# Covering a greasy kinase groove that is edged with charge

The target is a mitogen-activated protein kinase kinase from yeast, a relay enzyme in cell signalling. Its site poses a mixed chemical problem. Isoleucine, valine, proline and aromatic side chains want to be covered by something equally greasy, yet acidic and basic residues sit among them and do badly if buried without a partner. The binder is a small bundle of three helices, and helix 1 lies along much of the site.

Every structure and outcome here is computed, not measured; the binding effects are predictions and may be wrong.

Target sequence: MENNDSMNMDIDEELTTSMNNNNNTQQQVDSVEEVDSFSTKHHLEQLTPYDWHLLANSNKIVEISKLGEGNGGSVSKCYLPDLLPNKQIFALKLIITDSNPDIQKQIFRELEVSRKCQHPNIVKYYGTFLLEKQSMIGISMEYMDGKSLDSIYKEVLKRDKTNRINEKVLGKIANSILNGLDYLHSKNIIHRDIKPSNILLDTKGNVKLCDFGVSGEAVNSFASTFVGTQYYMAPERITGGNYSISSDIWSLGMSLLEVANGDFPIVSSLGPIEVVEMISRSHLELKDFEEDNIYWSNEFKAFISKCLIKDYRRRPKPGDLLASDEWCLIQSKEKVRMDKFVKVVWELNE

Starting binder sequence: SDDDEEEVLILAYFFIIFLYERSEEIDARYFRREFFRFLRRFLSRYDLSDDAFERLARRMERLLRRFGLDRFLPRDFDVLYEVRKYRRR

Predicted starting complex, target first:
Amino acid sequence: MENNDSMNMDIDEELTTSMNNNNNTQQQVDSVEEVDSFSTKHHLEQLTPYDWHLLANSNKIVEISKLGEGNGGSVSKCYLPDLLPNKQIFALKLIITDSNPDIQKQIFRELEVSRKCQHPNIVKYYGTFLLEKQSMIGISMEYMDGKSLDSIYKEVLKRDKTNRINEKVLGKIANSILNGLDYLHSKNIIHRDIKPSNILLDTKGNVKLCDFGVSGEAVNSFASTFVGTQYYMAPERITGGNYSISSDIWSLGMSLLEVANGDFPIVSSLGPIEVVEMISRSHLELKDFEEDNIYWSNEFKAFISKCLIKDYRRRPKPGDLLASDEWCLIQSKEKVRMDKFVKVVWELNE
Amino acid sequence: SDDDEEEVLILAYFFIIFLYERSEEIDARYFRREFFRFLRRFLSRYDLSDDAFERLARRMERLLRRFGLDRFLPRDFDVLYEVRKYRRR
Repeated sequence: MENNDSMNMDIDEELTTSMNNNNNTQQQVDSVEEVDSFSTKHHLEQLTPYDWHLLANSNKIVEISKLGEGNGGSVSKCYLPDLLPNKQIFALKLIITDSNPDIQKQIFRELEVSRKCQHPNIVKYYGTFLLEKQSMIGISMEYMDGKSLDSIYKEVLKRDKTNRINEKVLGKIANSILNGLDYLHSKNIIHRDIKPSNILLDTKGNVKLCDFGVSGEAVNSFASTFVGTQYYMAPERITGGNYSISSDIWSLGMSLLEVANGDFPIVSSLGPIEVVEMISRSHLELKDFEEDNIYWSNEFKAFISKCLIKDYRRRPKPGDLLASDEWCLIQSKEKVRMDKFVKVVWELNE
Repeated sequence: SDDDEEEVLILAYFFIIFLYERSEEIDARYFRREFFRFLRRFLSRYDLSDDAFERLARRMERLLRRFGLDRFLPRDFDVLYEVRKYRRR
């Protein structure tokens, strides 16, 4: 892991002109040295923040396809043609920011510090960079070739409307996300935007969180306002109560409820009063679909109910669920071929 | 009770979000009708103290402003006054 005491010294060193070749660090980068600096690097993880800055501002990032687009930015599948070996695929997220350079730099620094999380259930981030002229921040991250849980459950239903994701698969997903959240909590980080589209899988069977918030003290203001998922938001966020990692547990519960049911919990075909009546009576419970032969265990139903406890003070934290929830314990012992599941969903015969 | 206040606030939140997501498709007449139907239908169901009603009204007002839905209401609309009116039913 780099990002050590030398980074602070490097800031001062970069402001002063370096003498000749006394340091391994380049004194001043010119066009010739910039081109050659990438010839010795072979993996995305070796790239420094300065490398990403140069690549982004010299049009060296090749977009293969768009993965998503919106008013707040885009996500694309990309590669770097100059990096050997070829075809190291990554995801590039571009976020539209304020045109004020000082605000852009503040946001950039906050993103860079917070992205140092390393955990098997957290998407790996390679670097951040500023596109000052376009008022954008770029974030390069691990490409998850199994797509989001949102895409996965919708594909399952597209092929067979009577089918649902197997409970053992959902158990592996839940345990993976709880481990990721427990790690974030240990770093005093609350995710704040748990939803099926932020739970990603790959063809190796890994399950990872992306697009989480920064710092332990506050919601990342620009991230939380760009892609607000209002239906997944815990009640205490609405009421002005204290945020905690248990607020992410509510969002996880809503996400799993949606995925297990095969539809978002709130049916939009009715008027707003009728929808609220539905929520008031029983909408936030995991139920069987007898006509489709879908039966959930009592342990899974109990797990969802715990996640959706309205009083945040009584709602469990990720560590509590991992340690003592019966469904989590049962599911942690299951052997599930998550890689095969992902490949079957996307018809990948390799 | 405090549990009832939280329940109504959660219902109000979903009501507001449902309309917010459709705010480009609705007009002020539709919004006002549904808003008053919500107040009439749900506020009388719960045993709320005077303090709970005031807190609920203020929280609802903040939600309406946060999501820009206050634009569908008269300029000097008083959420607390309207909430109290439906309590007496």

Each round mutates the baseline, meaning the best design so far. A mutation is carried forward only if the result is predicted to beat that baseline.

## The greasy faces of helices 1 and 2

Is the interaction with the target likely to be reinforced by Phe18Met together with Phe42Tyr? In the baseline, the binder's Phe18 on helix 1 lies against the target's Gly271, Pro272 and Val275. Its Phe42 on helix 2 covers Ile273, Val276 and Glu277.

Prediction: No, likely undermined, so the baseline stands. The model settles on no reliable placement, so new contacts can't be read. Both mutations disturb aromatic packing, one by removing a ring and the other by adding a polar hydroxyl, and the round can't say which matters more.

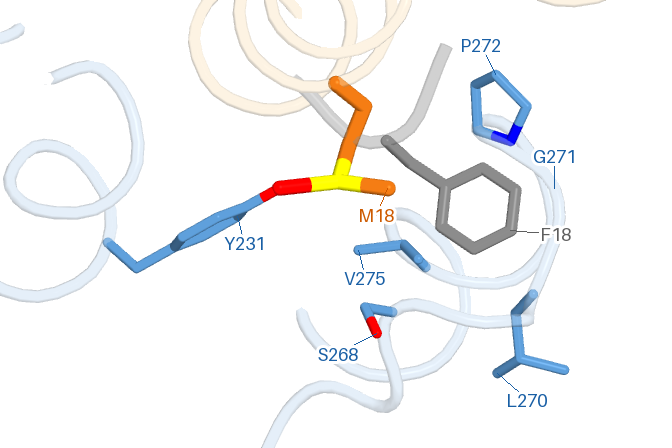
Close-up of Phe18Met near the target's Tyr231, Ser268, Leu270, Gly271, Pro272 and Val275, with the old side chain gray, the new one orange and the target blue. In every panel, a dashed line is a polar contact in that particular model; only those that persist from model to model count as bonds in the text.

Does pairing Ile10Tyr with Glu34Gln sacrifice binding strength? Ile10, on helix 1, touches the target's Pro235 and Lys310. Glu34, on helix 2, rests on Pro272.

Prediction: No, strength improves, and both mutations join the baseline. Tyr10 keeps Pro235 and adds Ile238, Trp250 and Leu284, while Gln34 still rests on Pro272. The larger aromatic ring probably covers more greasy surface, though the pair is tested only together.

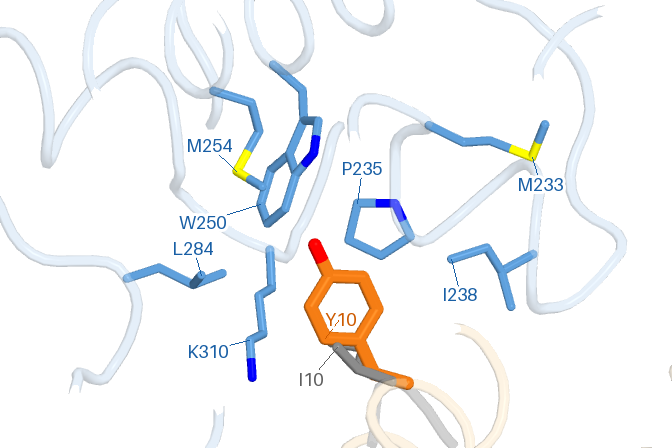
Close-up of Ile10Tyr with the target's Met233, Pro235, Ile238, Trp250, Met254, Leu284 and Lys310.

In which direction do Phe38Ser and Tyr46Phe push binding? Phe38, on helix 2, now packs against the target's Val276. Tyr46, in the loop after that helix, only grazes Ser280.

Prediction: Sharply downward, and the baseline is kept. No dependable pose emerges. A small, polar serine probably can't replace the greasy cover of a phenylalanine, but Tyr46Phe may contribute to the loss.

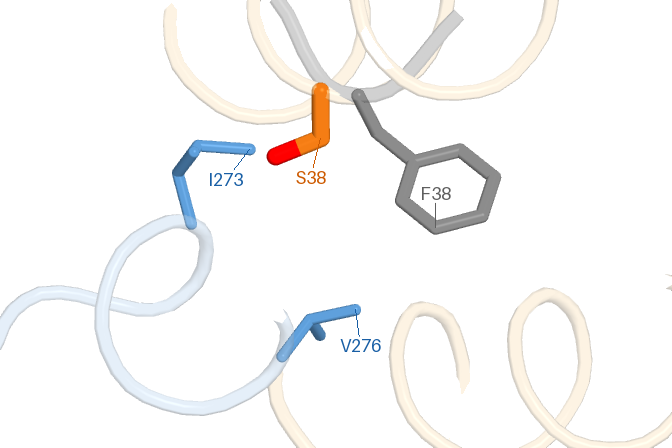
Close-up of Phe38Ser, laid onto the earlier design's pose, with the target's Ile273 and Val276.

Is the interaction likely to be reinforced by Tyr20Asp plus Arg41Tyr? Tyr20, on helix 1, has no steady contact with the target. Arg41, on helix 2, packs on Ile273 and Glu277 and forms a salt bridge with Glu277.

Prediction: No, likely undermined by a wide margin; neither mutation is kept. The new pose is too uncertain to interpret. Tyrosine has no positive charge to offer Glu277, which may explain part of the drop, but Tyr20Asp arrives at the same time.

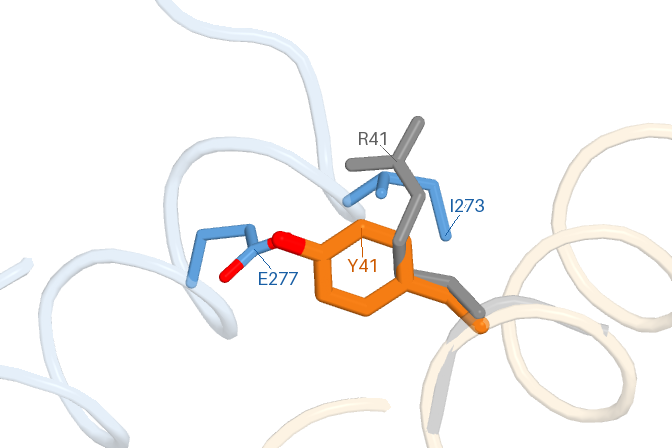
Close-up of Arg41Tyr, laid onto the earlier design's pose, with the target's Ile273 and Glu277.

## Glu21, and helix 2 beside Val276 and Glu277

Does Glu21Asp sacrifice binding strength? Glu21 sits towards the end of helix 1 and makes no steady contact with the target in this baseline.

Prediction: No, strength is preserved, to within a negligible difference, and the baseline doesn't change. Asp21 just brushes the target's Tyr231. The negative charge remains and little contact was at stake, which probably accounts for the flat result.

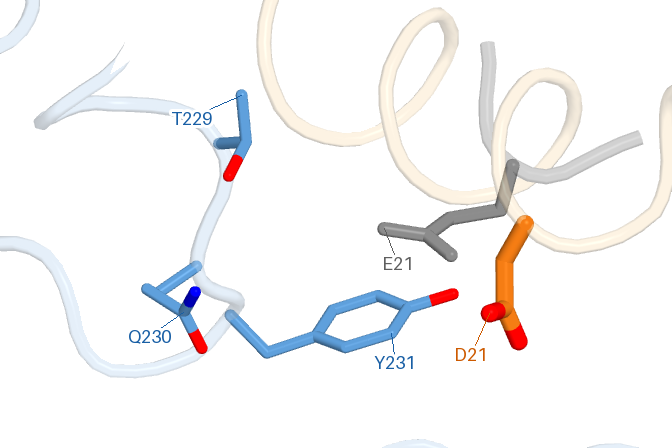
Close-up of Glu21Asp with the target's Thr229, Gln230 and Tyr231.

In which direction do Phe42Ile and Arg45Lys push binding? Phe42 packs on the target's Ile273, Val276 and Glu277. Arg45, further along helix 2, forms a salt bridge with Glu277.

Prediction: Nowhere clear; binding stays about put, and so does the baseline. Ile42 keeps Val276 and Glu277 but gives up Ile273, and Lys45 makes only slight contact with Glu277. Elsewhere, Phe14 gains Gln230 and Ile238 while Ile17 loses Tyr231. Isoleucine is still greasy and lysine still positive, so the essential chemistry probably survives.

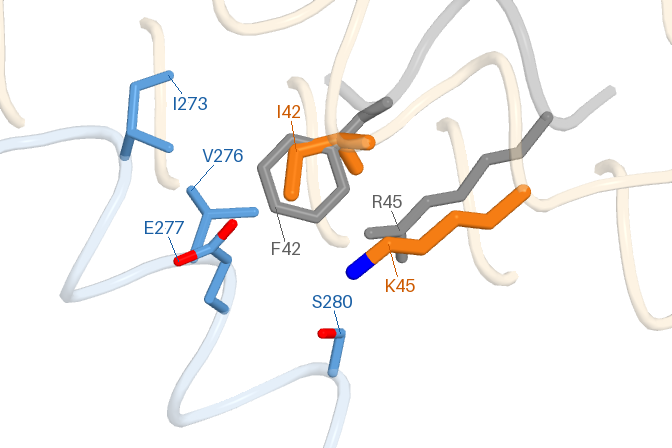
Close-up of Phe42Ile and Arg45Lys with the target's Ile273, Val276, Glu277 and Ser280.

Is the interaction likely to be reinforced by Phe38Trp with Arg66Gln? Phe38 packs on the target's Val276, and Arg66, on helix 3, lightly touches Phe226.

Prediction: No, likely undermined, and severely; the baseline survives. The model can't place this variant with confidence. Tryptophan is greasy but bulkier than phenylalanine, so crowding is possible. The lost charge at position 66 is an equally open explanation.

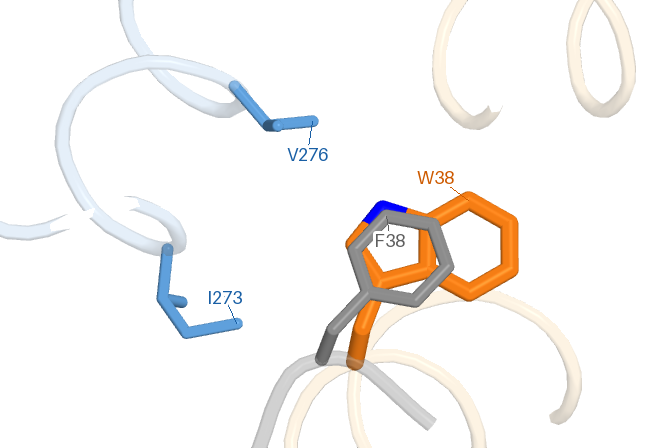
Close-up of Phe38Trp with the target's Ile273 and Val276.

## Position 13 and the loop from Gln230 to Ile238

Does combining Tyr13Phe with Leu63Gly sacrifice binding strength? Tyr13, on helix 1, packs on the target's Ile238. Leu63, on helix 3, has no steady target contact.

Prediction: No, strength improves, and both mutations enter the baseline. Phe13 covers Met233, Ala234, Pro235 and Ile238, while Gly63 merely skims Ile238. Nearby, Tyr10 gains Lys310 but loses Ile238, Ile16 gains Ile238, Tyr20 gains Gln230, and Phe14 loses Tyr231. Without its hydroxyl, the ring at 13 probably suits these greasy neighbours better, though Leu63Gly could share the credit.

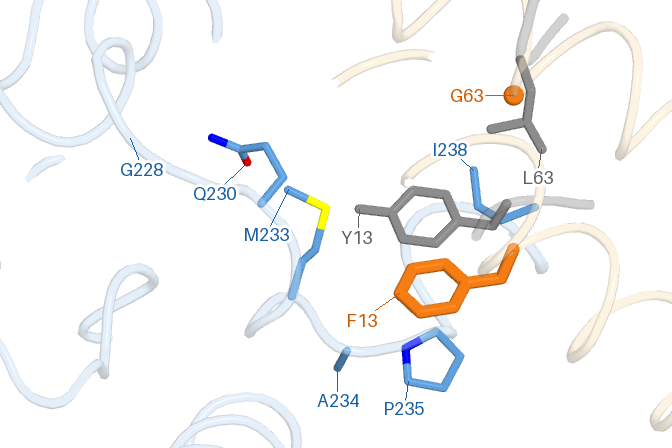
Close-up of Tyr13Phe and Leu63Gly with the target's Gly228, Gln230, Met233, Ala234, Pro235 and Ile238.

In which direction does Glu21Asp push binding in this new baseline? Here Glu21 has more to lose: it packs on the target's Thr229 and Tyr231 and hydrogen-bonds to the backbone of Gln230.

Prediction: Nowhere; it stays about put, and Glu21 remains. Asp21 packs on and hydrogen-bonds with Gln230 and Tyr231, while Phe67 on helix 3 lets go of Ile238. The shorter acid keeps the charge and finds comparable partners, which probably balances the account.

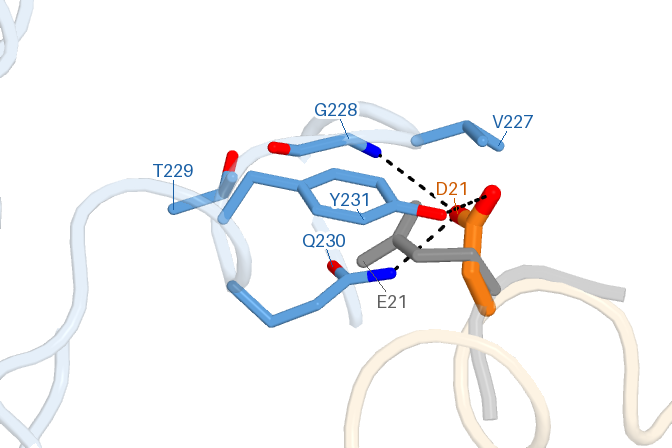
Close-up of Glu21Asp with the target's Val227, Gly228, Thr229, Gln230 and Tyr231.

Is the interaction likely to be reinforced by Phe13Tyr and Phe38Trp together? Phe13 covers the target's Met233, Ala234, Pro235 and Ile238, and Phe38 packs on Val276.

Prediction: No, likely undermined to a large degree; both phenylalanines stay. The binder is modelled in a different pose. Tyr13 now meets Gly216, Glu217, Val219 and Asn220, with a hydrogen bond to Glu217, and Trp38 packs on Ile273. The restored hydroxyl may fit the greasy loop poorly, but the bulkier residue at 38 could equally be at fault.

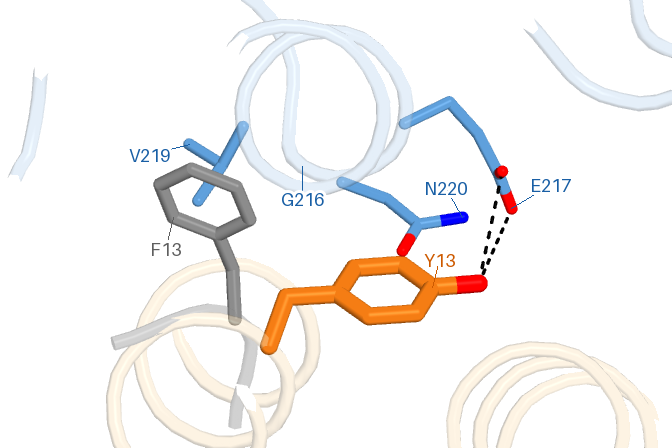
Close-up of Phe13Tyr, the old binder laid onto the new pose, with the target's Gly216, Glu217, Val219 and Asn220.

## The polar contacts at Gln230, Glu277 and Thr239

Do Leu19Phe and Glu21Lys sacrifice binding strength? Leu19, on helix 1, packs on the target's Pro272. Glu21 packs on Thr229 and Tyr231 and hydrogen-bonds to the backbone of Gln230.

Prediction: Yes, a great deal of strength is sacrificed, and the baseline holds. No trustworthy set of new contacts is available. Lysine reverses the charge at 21 and probably can't stand in for the acid there, but the larger ring at 19 is not ruled out as a cause.

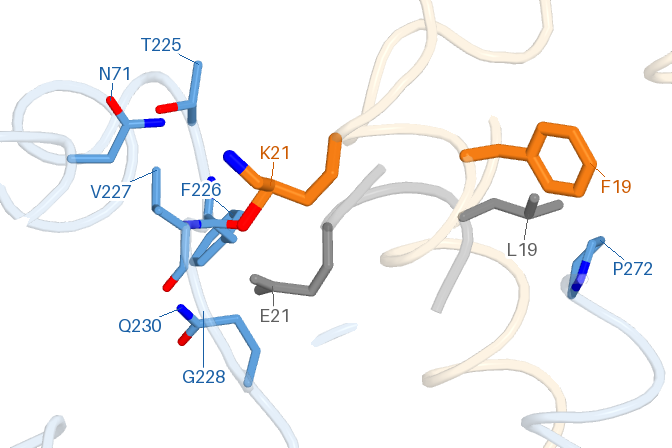
Close-up of Glu21Lys and Leu19Phe with the target's Asn71, Thr225, Phe226, Val227, Gly228, Gln230 and Pro272.

In which direction does Phe42His push binding? Phe42 packs on the target's Ile273, Val276 and Glu277, and this time it changes alone.

Prediction: Far downward, so phenylalanine stays. His42 still touches Val276 and Glu277 but loses Ile273, and Arg45 loses its salt bridge with Glu277. Histidine is aromatic but polar, so it is probably a poor match for this greasy spot.

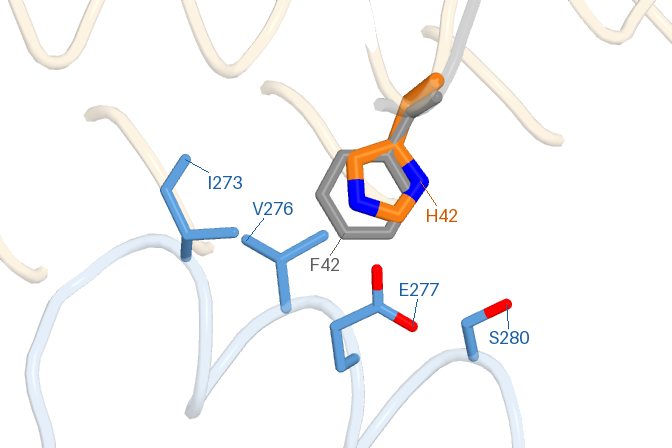
Close-up of Phe42His with the target's Ile273, Val276, Glu277 and Ser280.

Is the interaction likely to be reinforced by Arg59Lys? Arg59, on helix 3, packs on the target's Thr239 and hydrogen-bonds to its backbone.

Prediction: No, likely undermined, and the arginine is retained. Lys59 has only faint contact with Ile238 and Thr239. Leu11 also loses Ile279, and Arg66 no longer packs on Arg237. Since the positive charge is unchanged, the loss probably reflects arginine's greater capacity for hydrogen bonding.

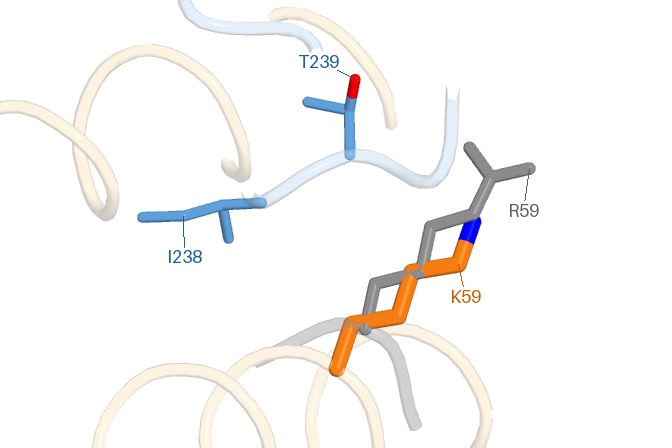
Close-up of Arg59Lys with the target's Ile238 and Thr239.

## Helix 1, from residue 6 to residue 15

Does Phe14Glu with Gln34Leu sacrifice binding strength? Phe14 packs on the target's Ile266, Ile279 and Leu284, and Gln34 on Pro272.

Prediction: Yes, much of the strength is sacrificed; the baseline is unchanged. The variant has no pose firm enough to interpret. A negative charge among three greasy residues is probably costly, although Gln34Leu changes too.

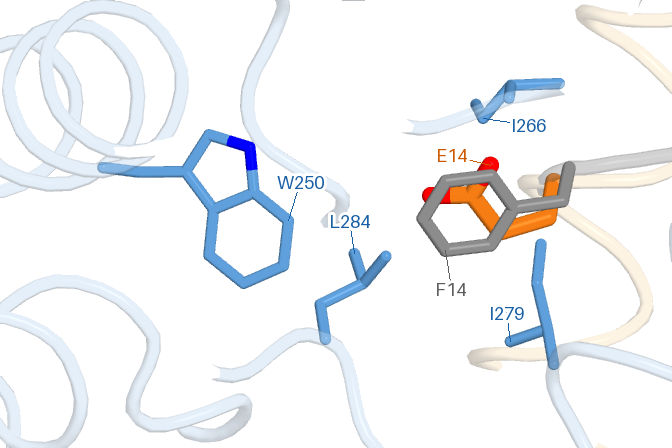
Close-up of Phe14Glu, laid onto the earlier design's pose, with the target's Trp250, Ile266, Ile279 and Leu284.

In which direction do Glu6Leu and Phe13Trp push binding? Glu6, near the start of helix 1, has no steady target contact. Phe13 packs on Met233, Ala234, Pro235 and Ile238.

Prediction: Strongly downward, and neither is adopted. The predicted placement is again unreliable. Tryptophan may be too large for the space that phenylalanine fills, but the pair leaves the cause open.

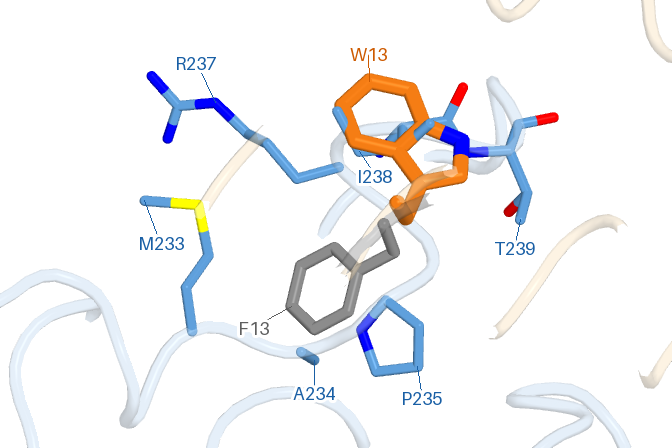
Close-up of Phe13Trp, laid onto the earlier design's pose, with the target's Met233, Ala234, Pro235, Arg237, Ile238 and Thr239.

Is the interaction likely to be reinforced by Leu11Lys alongside Phe15Tyr? Leu11 packs on the target's Val276, Ile279 and Ser280, and Phe15 on Pro272 and Ile273.

Prediction: No, likely undermined by a large margin; the baseline keeps both residues. No contacts can be assigned with confidence. Both mutations bring polarity to greasy contacts, and lysine's charge is probably the harsher change, though this isn't tested separately.

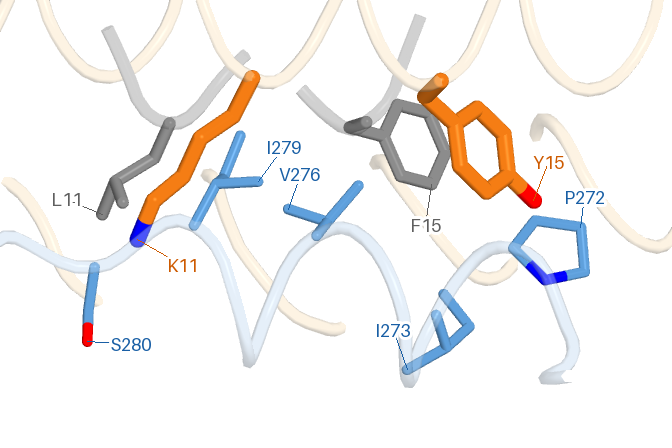
Close-up of Phe15Tyr and Leu11Lys with the target's Pro272, Ile273, Val276, Ile279 and Ser280.

Does Glu6Thr sacrifice binding strength? Glu6 makes no steady contact with the target, and it changes alone here.

Prediction: No, strength improves, and threonine joins the baseline. Thr6 packs on Lys310 and Asp311. Phe14 gains Tyr231, and Arg62 and Arg66 gain Thr239. In exchange, Leu11 loses Ile279, Phe13 loses Ala234, and Arg59 loses its hydrogen bond to the backbone of Thr239. Removing a negative charge probably makes it easier to sit beside Asp311.

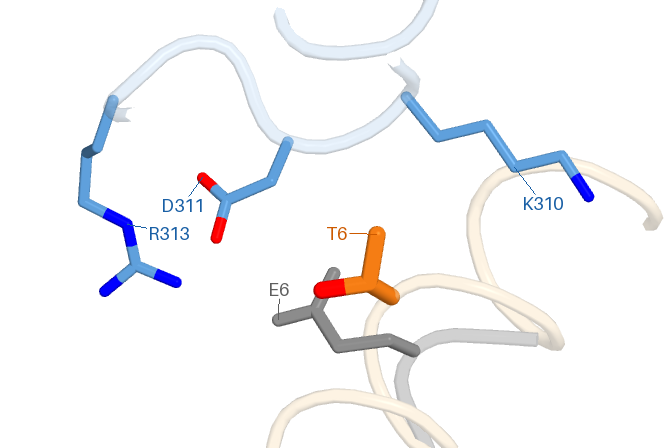
Close-up of Glu6Thr with the target's Lys310, Asp311 and Arg313.

## What this target wants from a binder

The last baseline is the best design overall, predicted to bind far better than the start. It carries Glu6Thr, Ile10Tyr, Tyr13Phe, Glu34Gln and Leu63Gly.

Final binder sequence: SDDDETEVLYLAFFFIIFLYERSEEIDARYFRRQFFRFLRRFLSRYDLSDDAFERLARRMERGLRRFGLDRFLPRDFDVLYEVRKYRRR

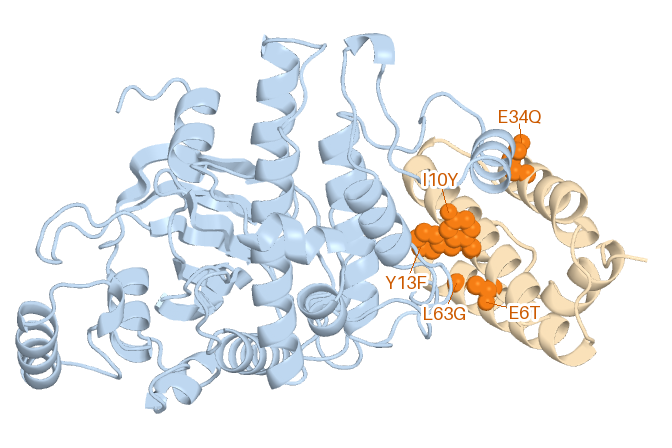
The whole final complex, target pale blue and binder pale orange, with the side chains that differ from the start shown as orange spheres.

The predictions favor a greasy, largely aromatic helix 1. Tyr10, Leu11, Phe13, Phe14, Phe15 and Phe18 cover the target's surface from Met233 to Ile238 and from Ile266 to Ile279. At 13, phenylalanine looks better than tyrosine or tryptophan, though every comparison there includes a second mutation. Charge at 11 or 14 appears risky, with the same reservation.

On helix 2, position 42 needs a greasy side chain: histidine alone is predicted to be very costly, while isoleucine seems tolerable alongside Arg45Lys. Phenylalanine at 38 is the safest choice seen, since serine and tryptophan appear only in losing pairs.

At the polar edges, the predictions favor a positive charge facing Glu277, an acid of either length at 21, and arginine rather than lysine at 59. At position 6, threonine outdoes glutamate beside Lys310 and Asp311. What to avoid is polarity set into the greasy centre, and probably also extra bulk where phenylalanine already fits.